Design review of a minibinder against PolC-type DNA polymerase III

The binder covers a surface of PolC-type DNA polymerase III with three parts: an aromatic patch on a helix, a loop rich in arginine and lysine, and a patch of mostly small residues. The binder has 72 residues and makes its contacts mainly through its second and third helices. All structures and changes in binding described here are computed, not measured.

Target sequence: MGWHRELLIGFDLETTGTDPREARIVSGAVIEVRAGERLGHREWLADPGVEIPEDAVAVHGISNERAAAEGEPADRVADAIARALVSYWTAGVPVVAYNAAFDLTLLSAELRRHGLPSLSDRLGGLAPAPVVDPYTIDRWADRYRRGKRNLEAVCAEYGVVLDAAHNASADALAAARLATAIADRHPKIAALGPAELHRRQIEWYAQWAADFQAFLRRKGEAAAVVDGAWPLRELTPEVV

Starting binder: RFGLTLEEIANMSRYEFQNLVDEIQDMFDYYMALKEADDDDDEEELEEVEEELDEFARILQAYQALRRRRRR

Predicted complex (target, then binder):
């Protein structure tokens, strides 16, 4: 299998917050990568149409002043990113995102917020696929490794350079390089075709979510819900 | 140990809270891996990880309770 050393599309968003159903895009990147080599990139800066909270600015460094002065309209950015991703999925090219359910759900919520066609609508009713999520894959492939599994930590583990954490282009490039590096280290991952790897990630994430939910409930969070849907979560009304 | 006071919990940002949740998820994964291996040599480490998970669960409950009060 050579998929992990062929063309991959790194994708990342910097946002206004940590809830993918509420947060808005501040910046985004789509990076073409082959065997770790960047072949091309597209970047977007958005005016999110809401205040970027101070803690989000501290994370990614994009000020409200810059977003307002230099950002493109939020609906145009969401549409452009969706068109880019759909073009690659239509060509059968894997899209790589670290913790993919966050970014893809956030993009989907933005599309709905702006009255734009969903990713599935743009794909003729098909689910967005294939998606490769180094976060989900690493957790399955190397279960006994103690420590953090944030992007920086996993990059360090696999020897992937991350120049500027929380920069959409740097993070997108690193995610794609991680997909290659993880598959290089773990033959069981490399042996799965992209479509099968996508289906396996659905199963792995759902099982993990169910286990973690049960754990939280045992520890006293009786109403805890851990959303097990991957690579997209349901855009449902909030429960009070 | 996380070592957080109630004041630190009350002032935790959304990103700080998410980072804390991410850490407990990573620790939970490791805990489950140790349990599945069922190796007697891991028993002391398993107990240590479980104690940290218990402390984290209390911090999570405190944070969520403080957030509910602020919504009033």
């Amino acid at each position: 299998m050579g998929w992990h050393r062929e063309l991959l599309i790194g994708f990342d968003l910097e946002t206004t917050g940590t809830d993918p159903r509420e947060a808005r895009i501040v910046s985004g990147a789509v990076i073409e990568v082959r065997a770790g080599e960047r072949l091309g990139h597209r970047e977007w800066l958005a005016d999110p149409g809401v205040e970027i909270p101070e803690d989000a600015v501290a994370v990614h460094g994009i000020s409200n002043e810059r977003a307002a002065a230099e950002g493109e309209p939020a609906d145009r950015v969401a549409d452009a990113i969706a068109r880019a991703l759909v073009s690659y999925w239509t060509a059968g090219v894997p899209v790589v995102a670290y913790n993919a359910a966050f970014d893809l759900t956030l993009l989907s919520a933005e599309l709905r917020r702006h009255g734009l066609p969903s990713l599935s609508d743009r794909l003729g009713g098909l689910a967005p696929a294939p998606v490769v999520d180094p976060y989900t894959i690493d957790r399955w492939a190397d279960r006994y490794r103690r420590g953090k599994r944030n992007l920086e930590a996993v990059c360090a583990e696999y020897g992937v350079v991350l120049d500027a954490a929380h920069n959409a282009s740097a993070d997108a490039l690193a995610a794609a390089r991680l997909a290659t590096a993880i598959a290089d280290r773990h033959p069981k991952i490399a042996a799965l075709g992209p479509a099968e790897l996508h289906r396996r990630q659905i199963e792995w994430y759902a099982q993990w979510a169910a286990d973690f939910q049960a754990f939280l409930r045992r520890k006293g969070e009786a109403a805890a819900v851990v959303d097990g849907a991957w690579p997209l979560r349901e855009l449902t009304p909030e429960v009070v | 140990r996380f070592g957080l006071t109630l004041e630190e919990i009350a002032n935790m940002s959304r990103y700080e809270f998410q980072n804390l949740v991410d850490e407990i998820q990573d620790m939970f994964d490791y805990y489950m891996a140790l349990k599945e291996a069922d190796d007697d040599d891991d028993e002391e480490e398993l107990e240590e990880v479980e104690e940290e998970l218990d402390e984290f669960a209390r911090i999570l409950q405190a944070y969520q309770a403080l957030r509910r009060r602020r919504r009033r």

The first mutant, R14Y/Q25R, is predicted to lose affinity relative to the starting design. On binder helix 2, Tyr14 rests against target Thr18 and Arg25 still meets target Trp208 and Phe212, but binder Ser13 leaves target Asp55. Added positive charge may be unwelcome near the target's basic residues.

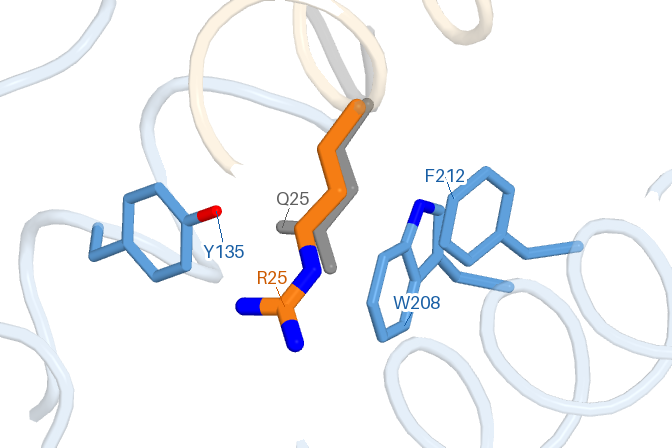
Q25R, with the old side chain gray, the new one orange, and target Tyr135, Trp208 and Phe212 blue. Each close-up shows one of several predicted models, with close polar atoms joined by dashes; a bond that most other predictions lack is treated as absent in the text.

Modelling places D26I/F28D/D54G far below the starting design, with no reliable bound arrangement. Originally, binder Asp26 hydrogen-bonds to the backbone of target Arg149, binder Phe28 lies against target Phe212 and Phe215, and binder Asp54 pairs with target Lys219. Removing two polar links while putting a charge on the aromatic patch plausibly explains the loss.

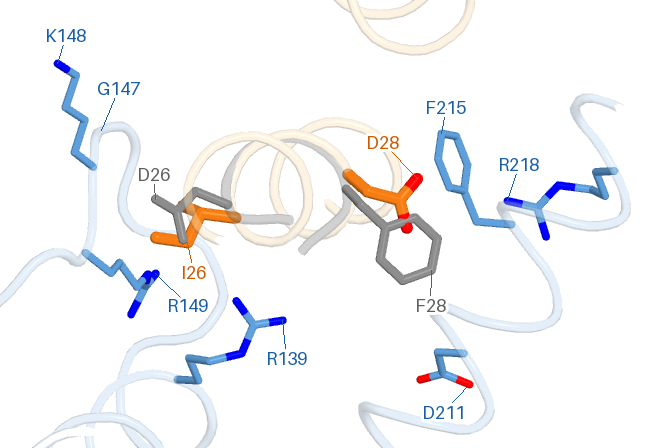
D26I and F28D, with target Lys148, Arg149, Asp211 and Phe215.

Carrying D26N/Y30A/A33M, the binder is expected to bind far more weakly, and its placement is uncertain. Asn26 drops a charge beside the basic loop, and Ala30 removes the ring that lay against target Tyr144 and Arg146. Met33 may also crowd target Arg143 and Tyr144.

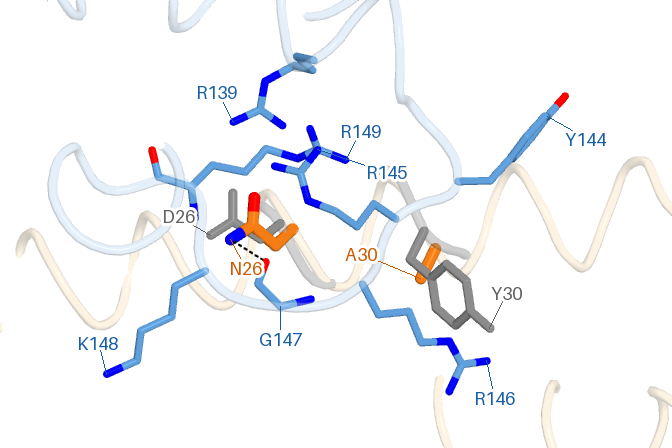
D26N and Y30A, with target Tyr144, Arg146, Lys148 and Arg149.

The M32Y/L53Q/D54W mutant suffers a large predicted loss of affinity and yields no dependable complex. Binder Met32 only grazed target Arg143, so the likelier costs lie on helix 3, where Leu53 offered a nonpolar contact to target Phe215 and Asp54 a salt bridge to target Lys219.

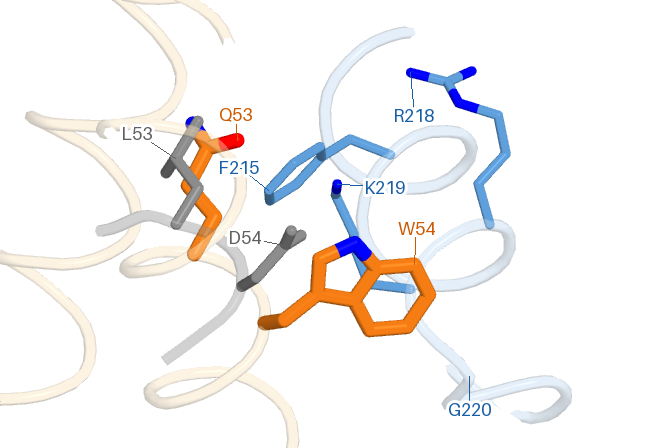
L53Q and D54W, with target Phe215, Arg218 and Lys219.

The prediction for E52G/D54H falls below the starting design. His54 only brushes target Lys219, losing the salt bridge, and Gly52 gives up a faint contact with target Arg146. Glycine may also loosen helix 3. New contacts elsewhere with target Trp208 and Phe215 evidently do not compensate.

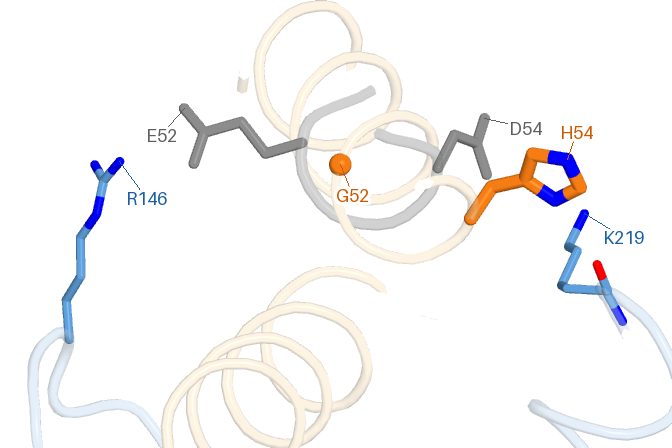
E52G and D54H, with target Arg146 and Lys219.

With Q61A/Q64R, the binder is expected to bind about as well as before. Position 61 loses its hydrogen bond to the backbone of target Lys219, but Ala61 makes a backbone hydrogen bond to target Glu221, and Arg64 forms a salt bridge with that glutamate. The exchanges appear to balance, and the changes are not kept.

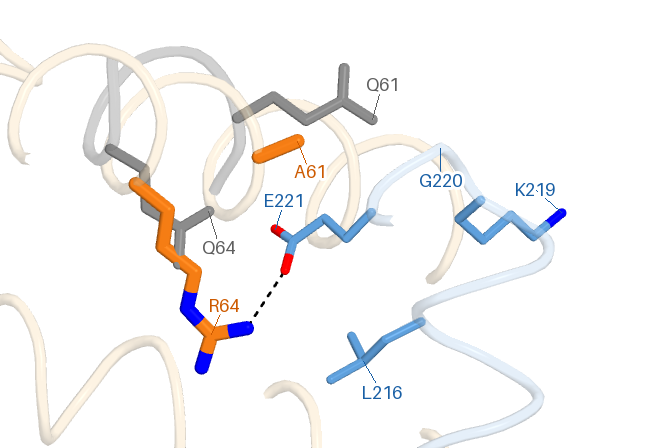
Q61A and Q64R, with target Lys219 and Glu221.

The D26G/Q61G mutant loses predicted affinity. Gly26 no longer holds target Lys148 and Arg149, and Gly61 gives up the hydrogen bond to target Lys219. Both lost contacts and more flexible helices could contribute.

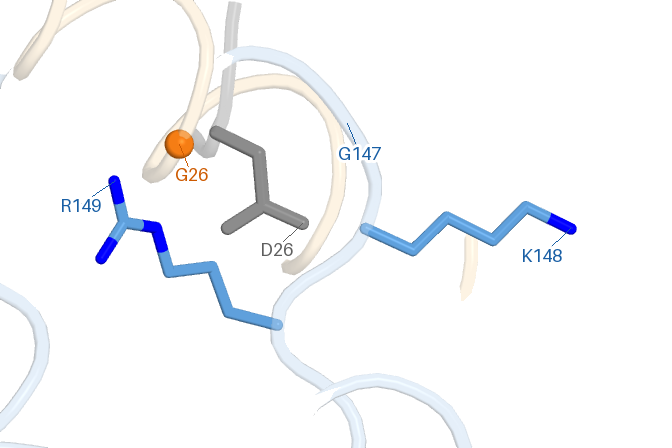
D26G, with target Gly147, Lys148 and Arg149.

Modelling puts Y15F/F28Y/Y30L below the starting design. Phe15 covers the same small residues as tyrosine but cannot hydrogen-bond to the backbone of target Gly17, while Leu30 keeps target Arg146 and loses Tyr144. Binder Tyr28 retains its packing and adds hydrogen bonds to the target backbone, so the contacts point more toward the other two changes.

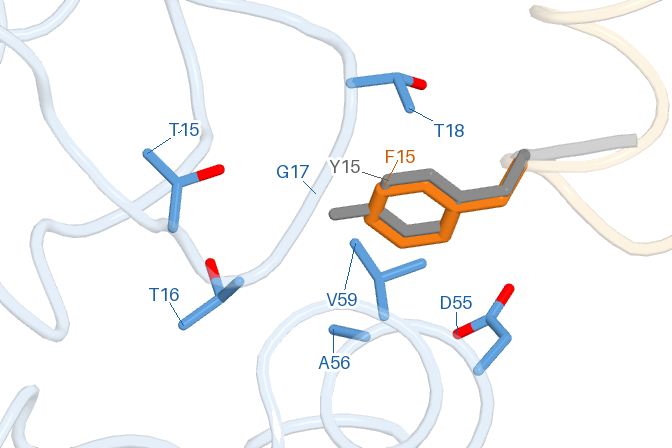
Y15F, with target Gly17, Thr18, Asp55, Ala56 and Val59.

Carrying R14N/V21Y, the binder is predicted to bind more strongly, and it becomes the best design so far. Tyr21 reaches target Phe212, where valine made no lasting contact, while Asn14, like arginine, only skims the surface. Extra aromatic packing is a tempting explanation, but this mutant does not separate the two changes.

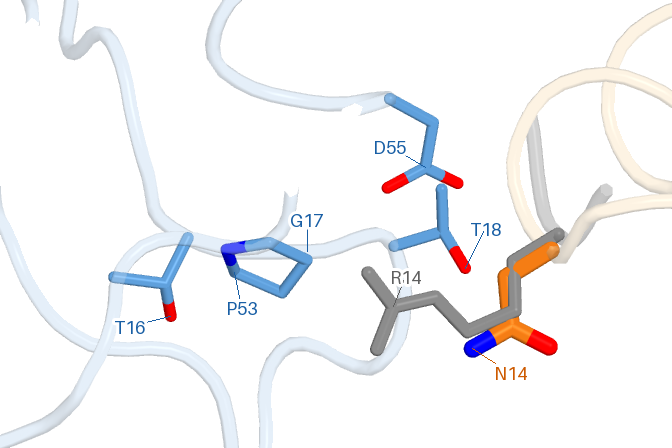
R14N, with target Thr16, Thr18, Pro53 and Asp55.

Built on that design, the Y30F/L60W mutant shows a large drop in predicted affinity. Phe30 still meets target Tyr144 and Arg146, and Trp60 meets target Glu221 and Ala224, although binder Ala37 loses target Tyr144. These modest differences do not explain the size of the drop.

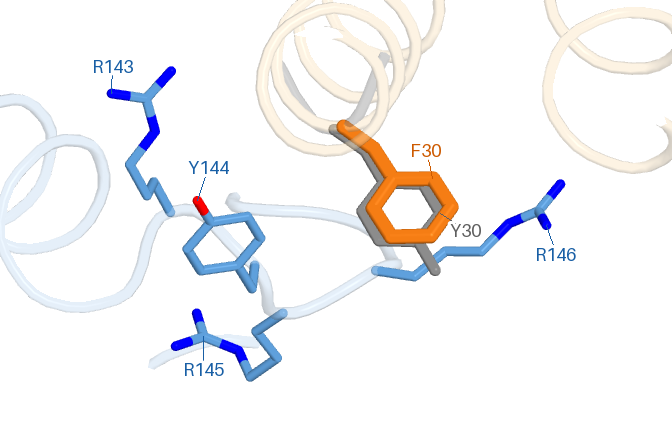
Y30F, with target Tyr144, Arg145 and Arg146.

The prediction for E50Q/L53Y/A57E lies far below the best design so far. Gln50 loses a salt bridge to target Lys219, Tyr53 scarcely reaches target Phe215, and Glu57 touches that lysine without forming a replacement bridge. Binder Leu60 and Gln61 also lose their packing against target Glu221, suggesting that helix 3 sits less well.

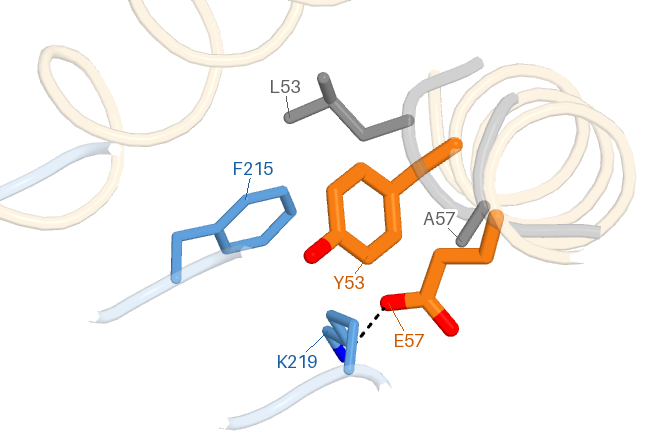
L53Y and A57E, with target Phe215 and Lys219 and the old binder laid onto the new pose.

With E36K/L60F, the binder is expected to bind more weakly. Lys36 replaces the salt bridge to target Arg143 with a like charge, whereas Phe60 meets target Glu221 as leucine did. The charge reversal is the more visible cause, though a cost from the larger ring cannot be excluded.

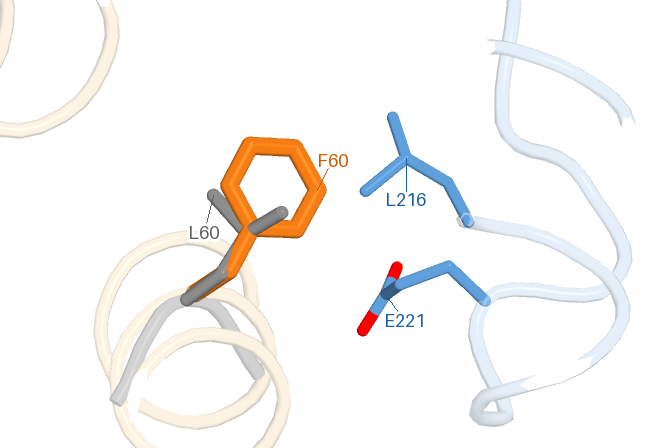
L60F, with target Leu216 and Glu221.

The Y21V/E36D mutant roughly keeps its predicted affinity and is not carried forward. Asp36 preserves the salt bridge to target Arg143, suggesting that charge matters more than length here. Restoring Val21 removes the contact with target Phe212 at no evident net cost, which cautions against crediting binder Tyr21 alone for the earlier gain.

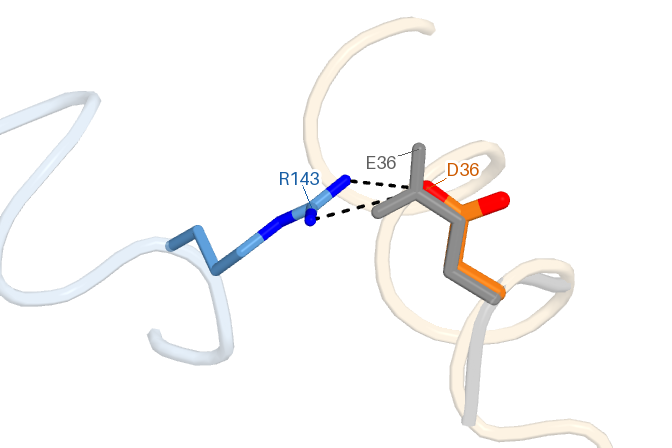
E36D, with target Arg143.

Modelling places Y15N/A57V about level with the best design so far, which stays unchanged. Asn15 keeps only target Asp55 from the patch that tyrosine covered, and Val57 still rests against target Lys219. Either the ring is dispensable, or gains such as a new hydrogen bond from binder Gln61 to target Glu221 offset its loss.

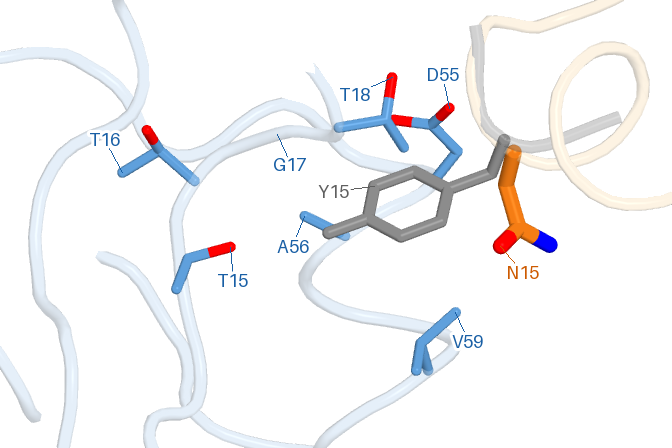
Y15N, with target Gly17, Thr18, Asp55, Ala56 and Val59.

Carrying E36H/L60I/Q61N, the binder is predicted to be weaker. His36 loses the salt bridge to target Arg143, Ile60 leaves target Glu221, and the shorter Asn61 loses hydrogen bonds to target Lys219 and Glu221. Binder Tyr30 also parts from target Tyr144, so the cost may be spread across both helices.

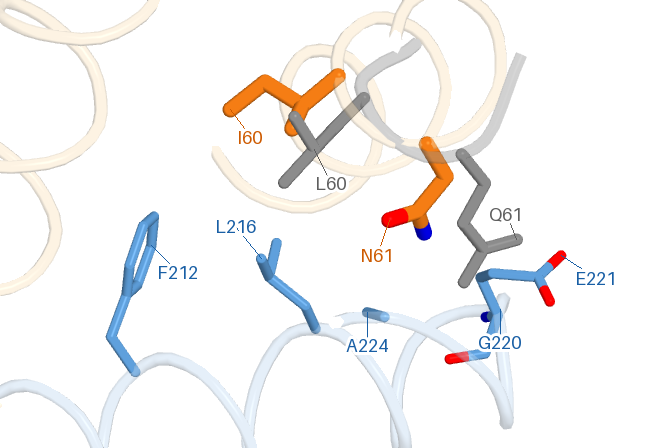
L60I and Q61N, with target Leu216 and Glu221 and the old binder laid onto the new pose.

The D26E/A37E/E50S mutant loses computed affinity. Glu26 keeps the hydrogen bond to the backbone of target Arg149 but no longer packs against that residue, and Ser50 gives up the salt bridge to target Lys219. A new hydrogen bond from binder Glu37 to target Tyr144 apparently falls short of repaying these losses.

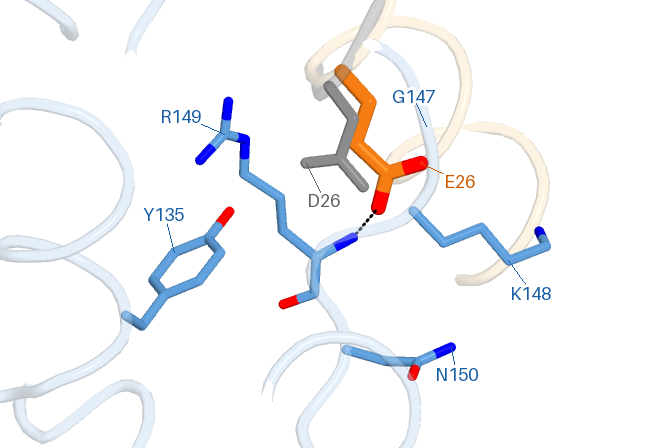
D26E, with target Tyr135, Lys148 and Arg149.

The prediction for F17Y/D29F/A33G lies above the best design so far, and these changes are kept. Phe29 trades a salt bridge to target Arg139 and a hydrogen bond to target Trp208 for packing against both and against target Phe212. Binder Asp26 takes over the pairing with that arginine. Binder Tyr17 makes no lasting contact and Gly33 only grazes target Tyr144, so the new ring is the likeliest contributor, although no mutant isolates it.

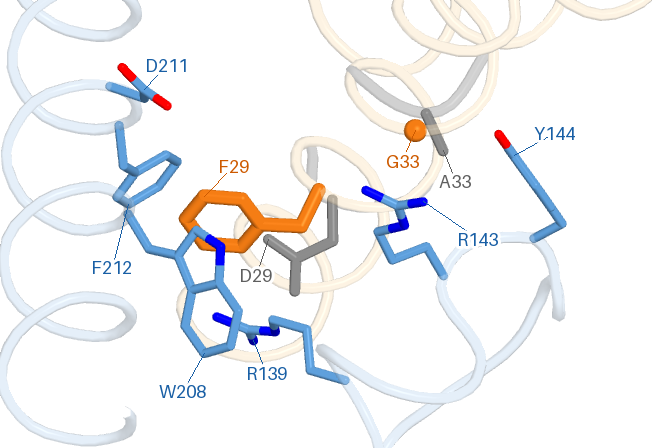
D29F and A33G, with target Arg139, Tyr144, Trp208 and Phe212.

The best design overall carries R14N/F17Y/V21Y/D29F/A33G. It is predicted to bind better than the starting design, and its interface is modelled with confidence.

Final binder: RFGLTLEEIANMSNYEYQNLYDEIQDMFFYYMGLKEADDDDDEEELEEVEEELDEFARILQAYQALRRRRRR

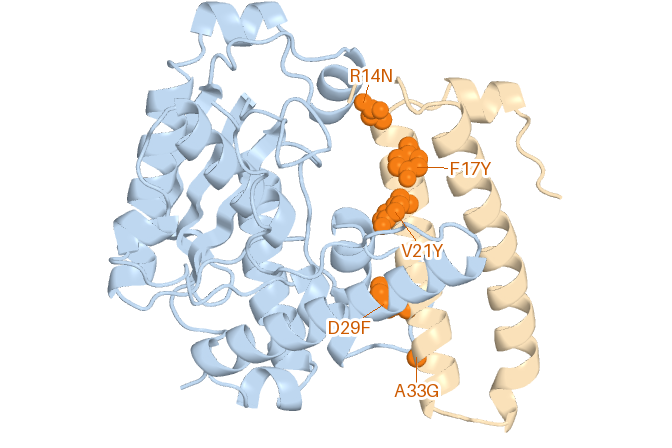
The final complex, with the target pale blue, the binder pale orange and side chains that differ from the start as orange spheres.

The predictions favor a binder that covers the target's aromatic patch of Trp208, Phe212 and Phe215 with nonpolar side chains, here Ile24, Phe28, Phe29 and Leu53. Around this core they favor acidic residues facing the target's positive charges: aspartate at binder position 26 for target Arg139 and the Arg149 backbone, either acid at 36 for target Arg143, and aspartate at 54 for target Lys219. Binder Tyr30, against the basic loop, and Leu60 are worth retaining, since every mutant replacing either fares worse. Binder positions 15, 21 and 61 appear to allow some substitutions.

The predictions disfavor charged or more polar replacements for binder Leu53, a charge at position 28, removal of the acids at 26, 36 and 54, and large rings at 60. Because every mutant combines changes, each of these preferences remains an inference. An acid may still be worth exchanging for a ring, as at position 29, where the ring extends the aromatic core and a neighboring acid takes up the salt bridge.